# Minibinder design against an Arthrobacter primase-domain protein

Target sequence: MNSPQIRLFLRDCIVRDETTDDALDLDAAYGLYVSWCVLNRKIPVPDHTFRTALHLEGIRPRKQGRTHILPGLRMTGPAATDYILNSSPNWAEGDPIDGQPFAPAAG

Starting binder, 78 residues: NFYALLKLFLSPEQYNDFMDNLSDFGGSTRKEIQLYAKGIIKLVFMAASPSELRDAEELARMIEELKEEIIRAVEAAQ

This is the structural model for those sequences.
């Protein structure tokens, strides 16, 4: 059974953009989903539950090398801002996102 | 005291959801578990009073320690 939570996440945070080659890394999508849950005071579901819900919504990852991507999707909204700030190269320890944040040493 | 801390700051519904999730990370990468743990930590600190968040350096140390405890709890429940 799909969670209505995932539909709300997609509507708030995901833009389908067919005009570019943009793709959202699947790990970044989960990080974004976690940020959305925090803003909405909700405990996130585990990552494979999240991936199953994406499949049921018609969003199917493509394998690209050793990673999976969501073609034609990009992040938006306040959860995307929160996610990016928490993965800033200079803000904190590197977060696990679409590859390591490449941050210069900062104090 | 880790579970007592979670109960103090999380609502009963949130705590139950957290506990229910602990056994459901079979096959998850460490990076996905870390993302999950980061979210839980943020929920805990959003419930804390602003005066409890005044010391940013102590907060940063508490964040790291709590992250490791959440990861350990997830791994132990597998």
């Amino acid at each position: 059974m799909n969670s209505p939570q995932i539909r709300l996440f997609l509507r708030d945070c995901i833009v389908r953009d067919e005009t570019t080659d943009d793709a959202l890394d699947l790990d970044a999508a989960y990080g974004l989903y976690v940020s959305w849950c925090v803003l909405n005071r909700k405990i996130p579901v585990p990552d494979h539950t999240f991936r199953t819900a994406l499949h049921l919504e018609g969003i199917r990852p493509r394998k690209q090398g050793r990673t999976h991507i969501l073609p034609g999707l990009r992040m938006t909204g306040p959860a995307a801002t929160d996610y990016i700030l928490n993965s800033s190269p200079n803000w904190a320890e590197g977060d696990p996102i679409d590859g390591q944040p490449f941050a210069p040493a900062a104090g | 005291n880790f579970y007592a801390l979670l109960k103090l700051f999380l609502s009963p519904e949130q705590y139950n959801d957290f506990m229910d999730n602990l056994s459901d990370f079979g096959g998850s990468t460490r990076k996905e578990i870390q993302l999950y743990a980061k979210g839980i930590i943020k929920l805990v600190f959003m419930a804390a009073s602003p005066s409890e968040l005044r010391d940013a350096e102590e907060l940063a140390r508490m964040i790291e320690e709590l992250k490791e405890e959440i990861i350990r709890a997830v791994e132990a429940a597998q």

The target is a DNA primase/nucleoside triphosphatase C-terminal domain-containing protein from an unclassified Arthrobacter, and the sequence may cover just one domain. Its site combines helical residues, including Asp27, Tyr30, Val38, Asp47, Asp82 and Asn86, with a loop running from Arg41 to Pro46. The binder meets it with helices 2 and 3 and the loop between them.

Every structure and outcome here reflects a computed view of the interface, not a laboratory measurement. Below, residues belong to the binder unless marked as the target's.

## Step 1. Ile40→Lys

Ile40, in helix 3, rests against target Ile43. With lysine in its place, binding is expected to decrease sharply relative to the starting design, which remains the running best. The variant has no reliable placement, plausibly because a charge suits this nonpolar contact poorly.

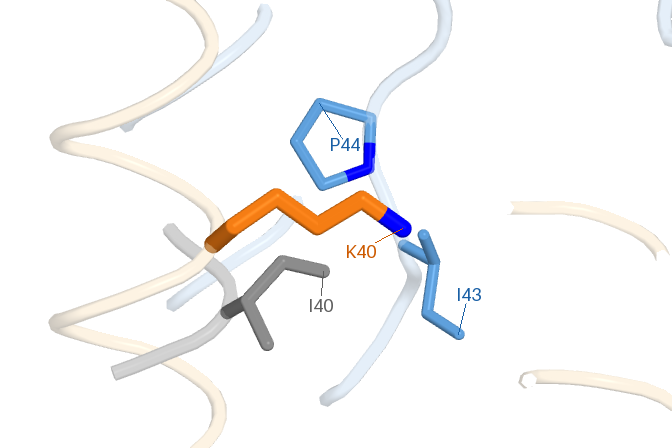
Ile40→Lys beside target Ile43 and Pro44, with the old side chain gray, the new one orange and target residues blue. Only one of the repeated predictions is pictured each time, with dashes for its possible hydrogen bonds; the text goes by what most predictions agree on, which may be fewer bonds.

## Step 2. Lys31→Tyr/Leu43→Glu

In helix 3, Lys31 has no steady partner, while Leu43 nestles against target Val38, Arg41 and Ile43. For this variant, the predicted strength of binding shrinks greatly, and no dependable pose emerges. A carboxylate in Leu43's largely hydrophobic seat is the likelier cause, though neither replacement is tested alone.

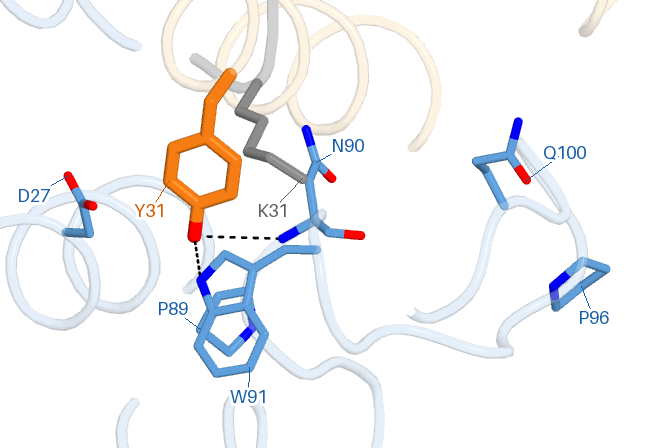
Lys31→Tyr with target residues including Asp27, Pro89 and Trp91.

## Step 3. Glu32→Pro

Glu32, early in helix 3, forms a salt bridge with target Arg51 but sits close to the like charges of target Asp27 and Asp47. The variant's modelled affinity is higher than that of the running best, and Pro32 is carried forward.

Proline lies against target Tyr30 and Asp47, and the binder's Lys31 now reaches target Asp27. Relief of charge repulsion probably outweighs the lost salt bridge. Proline is also generally tolerated near the start of a helix, where its missing backbone NH matters little.

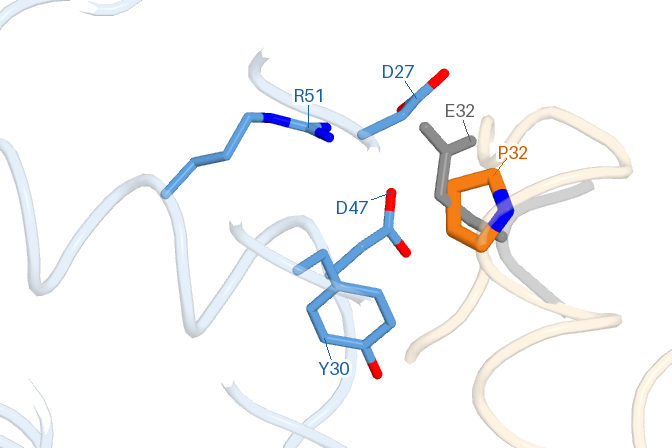
Glu32→Pro among target Asp27, Tyr30, Asp47 and Arg51.

## Step 4. Gln34→Leu

Gln34, in helix 3, makes no lasting contact with the target. Leucine is predicted to make the design a much looser binder and is not kept. The variant cannot be placed with confidence, and the contacts do not explain why.

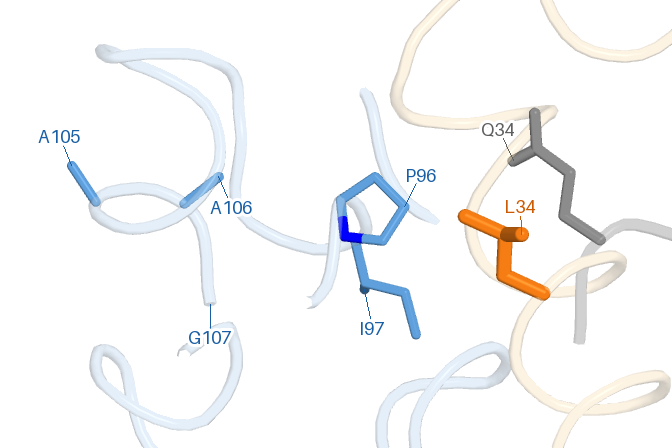
Gln34→Leu with target residues including Pro96, Ile97 and Ala105.

## Step 5. Ile40→Lys/Lys42→Val

Ile40 touches target Ile43, while Lys42, also in helix 3, leans on target Val38 and pairs with target Asp82. Once both are replaced, binding is expected to fall far below the running best. No trustworthy pose results. Lys40 alone is enough for that in step 1, so the cost of valine, which cannot form the salt bridge, is unknown.

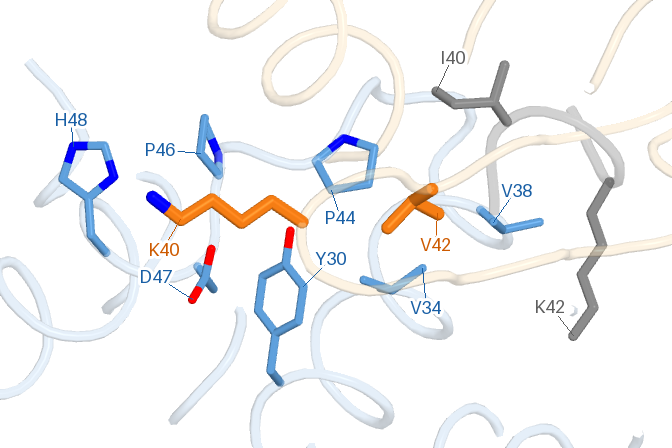
Ile40→Lys/Lys42→Val laid onto the earlier design's pose, with target residues including Val34, Val38 and Pro44.

## Step 6. Gln34→Phe/Leu43→Phe

Gln34 lacks a regular partner, whereas Leu43 contacts target Val38, Arg41 and Ile43. With two phenylalanines, the computed strength of binding shrinks markedly.

The binder shifts: Phe34 meets target Trp91, and Phe43 trades target Val38 for target Lys42. Although Ile40 gains target Pro44, the binder's Gln14, Asp17 and Met46 lose contacts with the target loop. Either ring may be too bulky for the original fit.

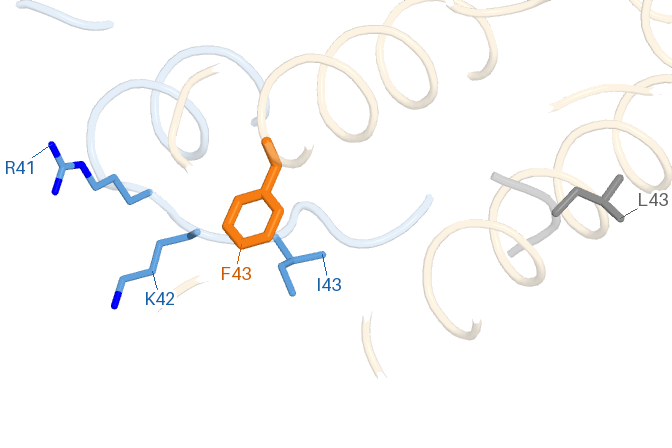
Leu43→Phe near target Arg41, Lys42 and Ile43, with the old binder laid onto the new pose.

## Step 7. Ser28→Asp/Ile40→Trp

Ser28, in the binder's loop, hydrogen-bonds to target Asp47, and Ile40 covers target Ile43. The variant's predicted affinity is far lower than that of the running best, with no convincing placement. Aspartate would face another acid, and tryptophan may crowd the target loop; either could be responsible.

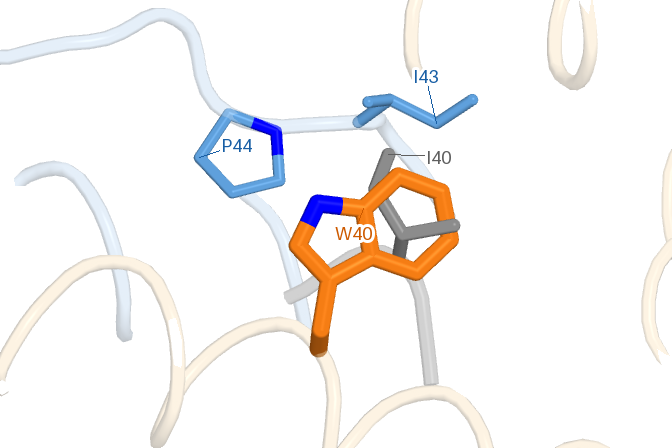
Ile40→Trp beside target Ile43 and Pro44.

## Step 8. Asn21→Ser/Gly39→Ala

Asn21, in helix 2, hydrogen-bonds to the backbone of target Pro44 and touches target Pro46. Gly39, in helix 3, only grazes target Val34 and Val38. The pair is predicted to make a looser binder.

Ser21 keeps the Pro46 contact but not the hydrogen bond, and Ala39 meets target Pro44. The pose moves, costing helix 3 its contacts with target Asp27, Gly31 and Asp82. Serine may be too short, or the added methyl may wedge the helix away.

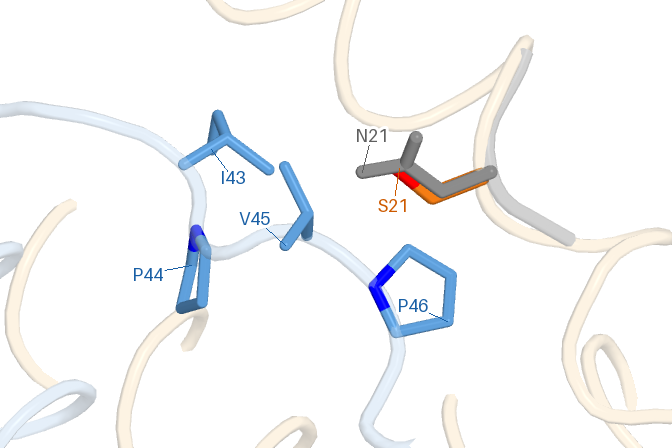
Asn21→Ser along target Ile43, Pro44, Val45 and Pro46.

## Step 9. Gln14→Leu/Ser28→Ala

Gln14, in helix 2, hydrogen-bonds to the backbone of target Arg41 and touches target Ile43; Ser28 bonds to target Asp47. With both replaced, binding is expected to decrease steeply.

Leu14 lies against target Lys42 and Ile43, and the binder's Phe18 also settles on that isoleucine, but Ala28 has no steady partner. The added packing apparently cannot repay the lost hydrogen bonds.

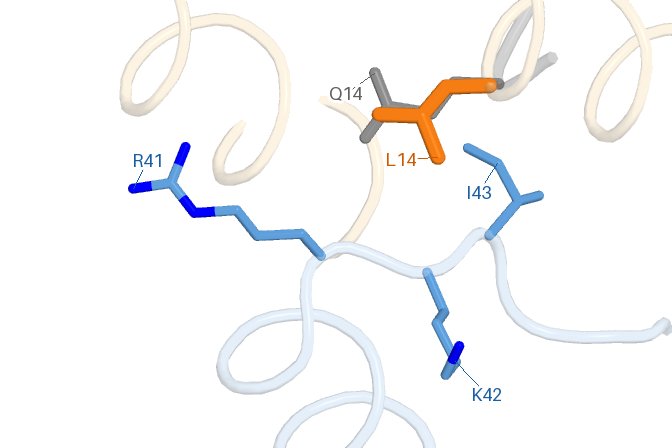
Gln14→Leu next to target Arg41, Lys42 and Ile43.

## Step 10. Asn21→Tyr/Met46→Gln

Asn21 engages target Pro44 and Pro46, and Met46, in helix 3, lies across target Val38 and Arg41. For this variant, the modelled strength of binding shrinks greatly.

Tyr21 finds no stable contact, and Gln46 merely brushes target Val38. The binder repositions, giving Tyr36 new neighbours while Gln14, Asp17 and Asp24 lose contacts with the target loop. Losing Asn21's backbone hydrogen bond may contribute, as in step 8.

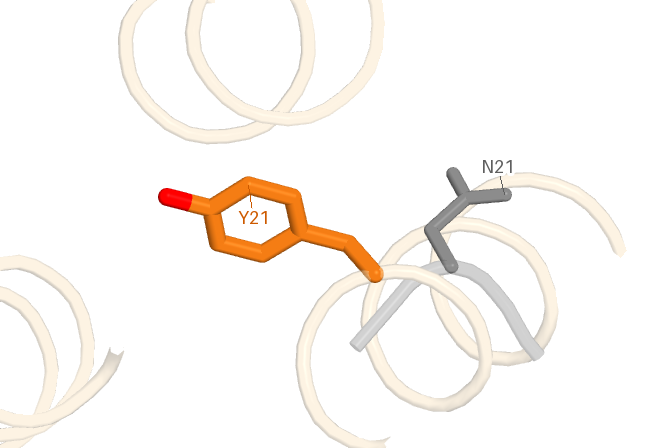
Asn21→Tyr with the old binder laid onto the new pose and no target residue near enough to draw.

## Step 11. Leu35→Asn/Leu43→Arg

In helix 3, Leu35 sits on target Tyr30 and Gly31, and Leu43 on target Val38, Arg41 and Ile43. The variant's computed affinity is much lower than that of the running best, and its pose is uncertain. Polar groups probably lose their water here without finding partners, and arginine may also repel target Arg41.

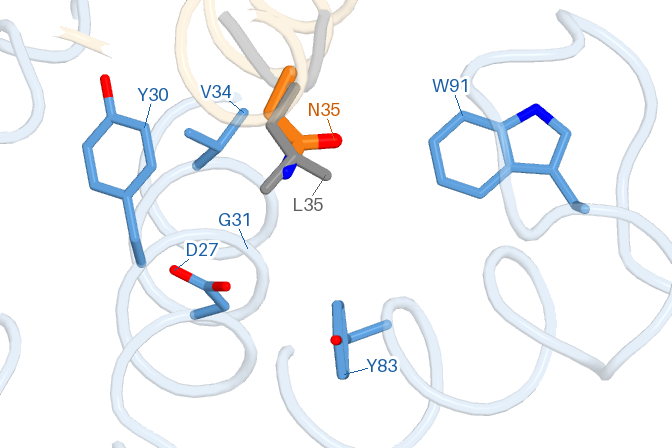
Leu35→Asn with target residues including Tyr30, Gly31 and Val34.

## Step 12. Asp24→Pro

Asp24, in the binder's loop, rests on target Pro46. Proline is predicted to make the design a looser binder. That contact survives, and Tyr36 even gains target Ile43, so the contacts offer no explanation. The rigid ring might restrict the loop unfavorably.

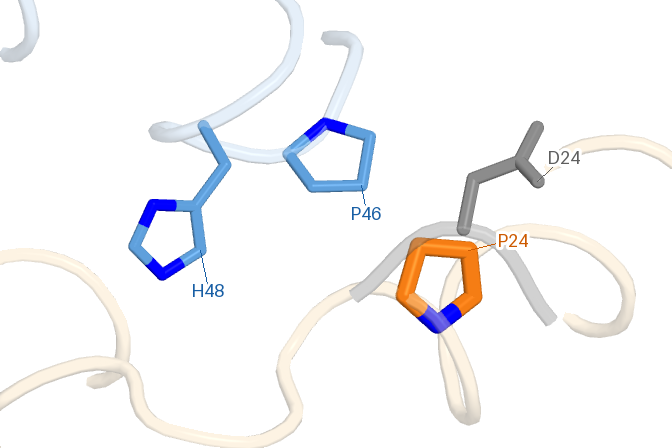
Asp24→Pro beside target Pro46 and His48.

## Step 13. Lys42→Ser/Ile71→Gly

Lys42 contacts target Val38 and Asp82, while Ile71, in helix 4, has no consistent target contact. Once both are shortened, binding is expected to decrease. Ser42 still touches target Val38, but the salt bridge disappears and the binder moves. The lost charge pair may be the cause, though glycine could also destabilize helix 4.

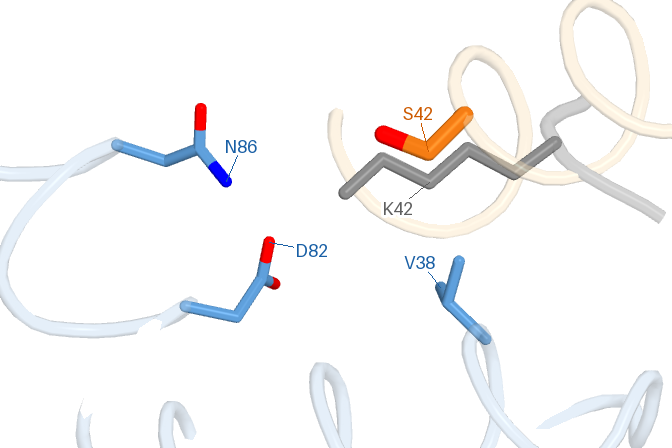
Lys42→Ser with target Val38, Asp82 and Asn86.

## Step 14. Phe18→Leu/Lys31→Gln

Phe18, in helix 2, skims target Ile43, and Lys31 lies against target Asp27. For this variant, the predicted strength of binding shrinks.

Leu18 and Gln31 make only glancing contact with those partners, and in the altered pose Tyr36 hydrogen-bonds to the backbone of target Pro44. Removing a positive charge beside an acid plausibly hurts, but Leu18 may share the responsibility.

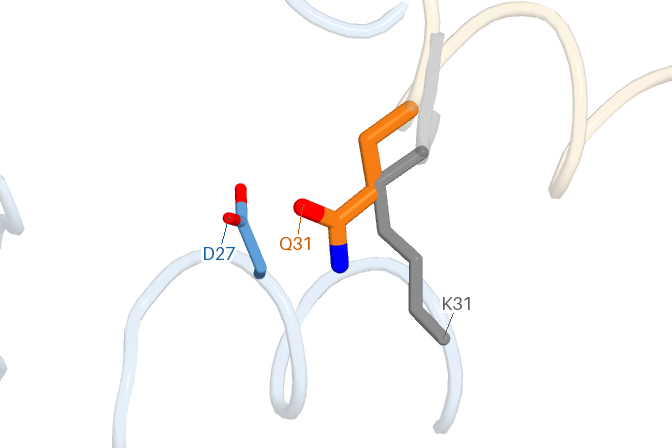
Lys31→Gln beside target Asp27.

## Step 15. Lys42→Arg/Ile63→Leu

Lys42 spans target Val38 and Asp82; Ile63, in helix 4, has no steady target partner. The variant's modelled affinity is higher, and both replacements join Pro32 in the running best.

Arg42 preserves the packing and the salt bridge and also reaches target Asn86, while Leu63 gains no contact. Arginine's longer reach and broad charged group are the likely reason, although the two replacements are not separated.

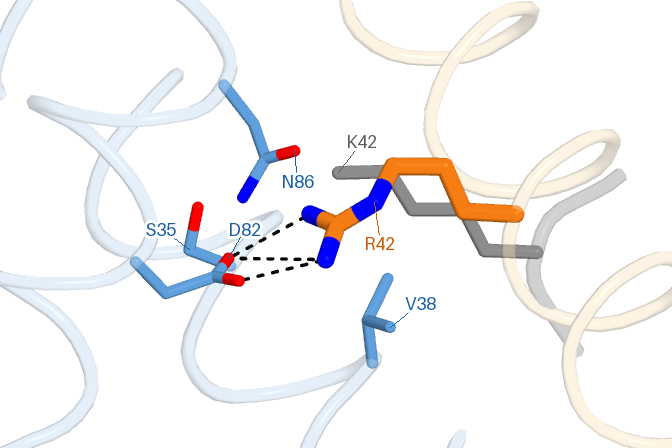
Lys42→Arg among target Ser35, Val38, Asp82 and Asn86.

## Step 16. Tyr36→Ser

Tyr36, in helix 3, presses against target Pro44. Serine is predicted to make the design a far looser binder, with no reliable pose. Aromatic rings pair well with proline, and serine probably leaves that space empty.

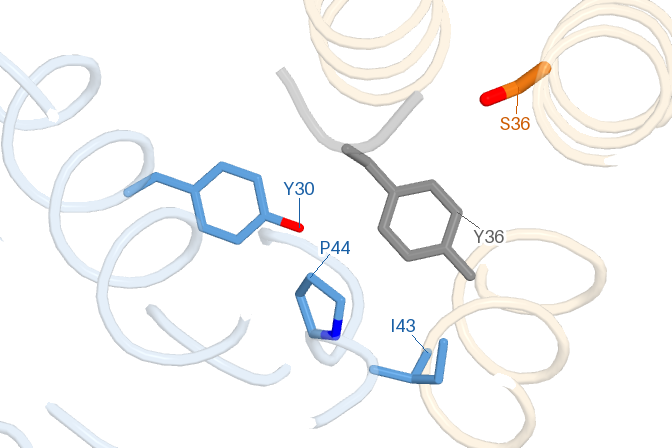
Tyr36→Ser laid onto the earlier design's pose, with target Tyr30, Ile43 and Pro44.

## Step 17. Tyr36→Met

The running best still has Tyr36 against target Pro44. With methionine there, binding is expected to decrease, though less than with serine. Met36 only brushes target Tyr30, Val34 and Pro44, and the binder's Met46 loses target Val38. A flexible nonpolar chain seems to be a partial substitute for the ring.

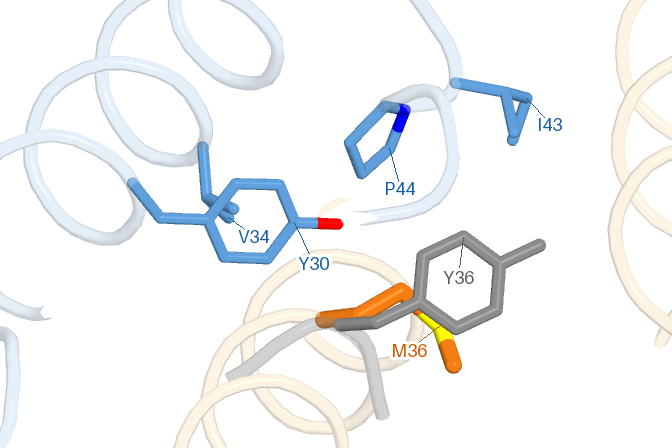
Tyr36→Met among target Tyr30, Val34, Ile43 and Pro44.

## Step 18. Lys38→Leu/Ile41→Ala

In helix 3, Lys38 hydrogen-bonds to the backbone of target Asn86, while Ile41 makes no lasting target contact. For this variant, the predicted strength of binding grows greatly, and both replacements are kept.

Leu38 gives up the hydrogen bond and settles against target Ser87; Ala41 finds no partner. Leucine may be easier to bury than lysine, and alanine favors helices, but neither can be credited alone.

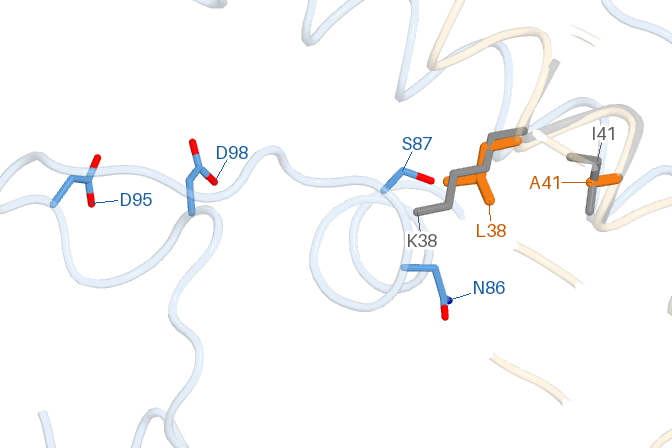
Lys38→Leu/Ile41→Ala with target Asn86, Ser87, Asp95 and Asp98.

## The resulting design

The best design carries Glu32→Pro/Lys38→Leu/Ile41→Ala/Lys42→Arg/Ile63→Leu. It is predicted to bind far better than the starting design, with a confidently modelled interface.

Final sequence: NFYALLKLFLSPEQYNDFMDNLSDFGGSTRKPIQLYALGIARLVFMAASPSELRDAEELARMLEELKEEIIRAVEAAQ

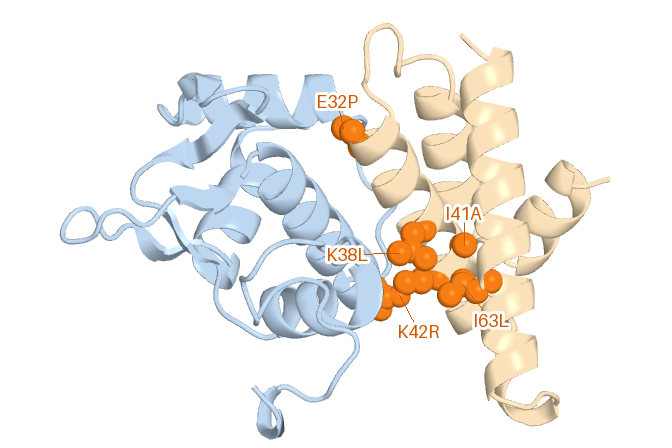
The whole final complex, with the target pale blue, the binder pale orange and side chains that differ from the start as orange spheres.

## What this target wants

The predictions favor a hydrophobic face on helix 3: Leu35 on target Tyr30 and Gly31, an aromatic Tyr36 on target Pro44, and aliphatic Ile40 and Leu43 around target Ile43. Single replacements support positions 36 and 40, while the evidence for 35 and 43 comes from pairs.

Around that face, they favor uncharged Pro32 near target Asp27 and Asp47. Paired replacements also point to a long positive side chain at 42 for target Asp82, leucine at 38 for target Ser87, and perhaps lysine at 31 for target Asp27. Gln14, Asn21 and Ser28 appear worth keeping for their hydrogen bonds to the target's loop backbone and Asp47.

The predictions disfavor acids facing the target's aspartates, charges or large rings at 40 and 43, and loss of the ring at 36. Proline at 24 and hydrophobic residues at 34 also fare poorly, for less evident reasons.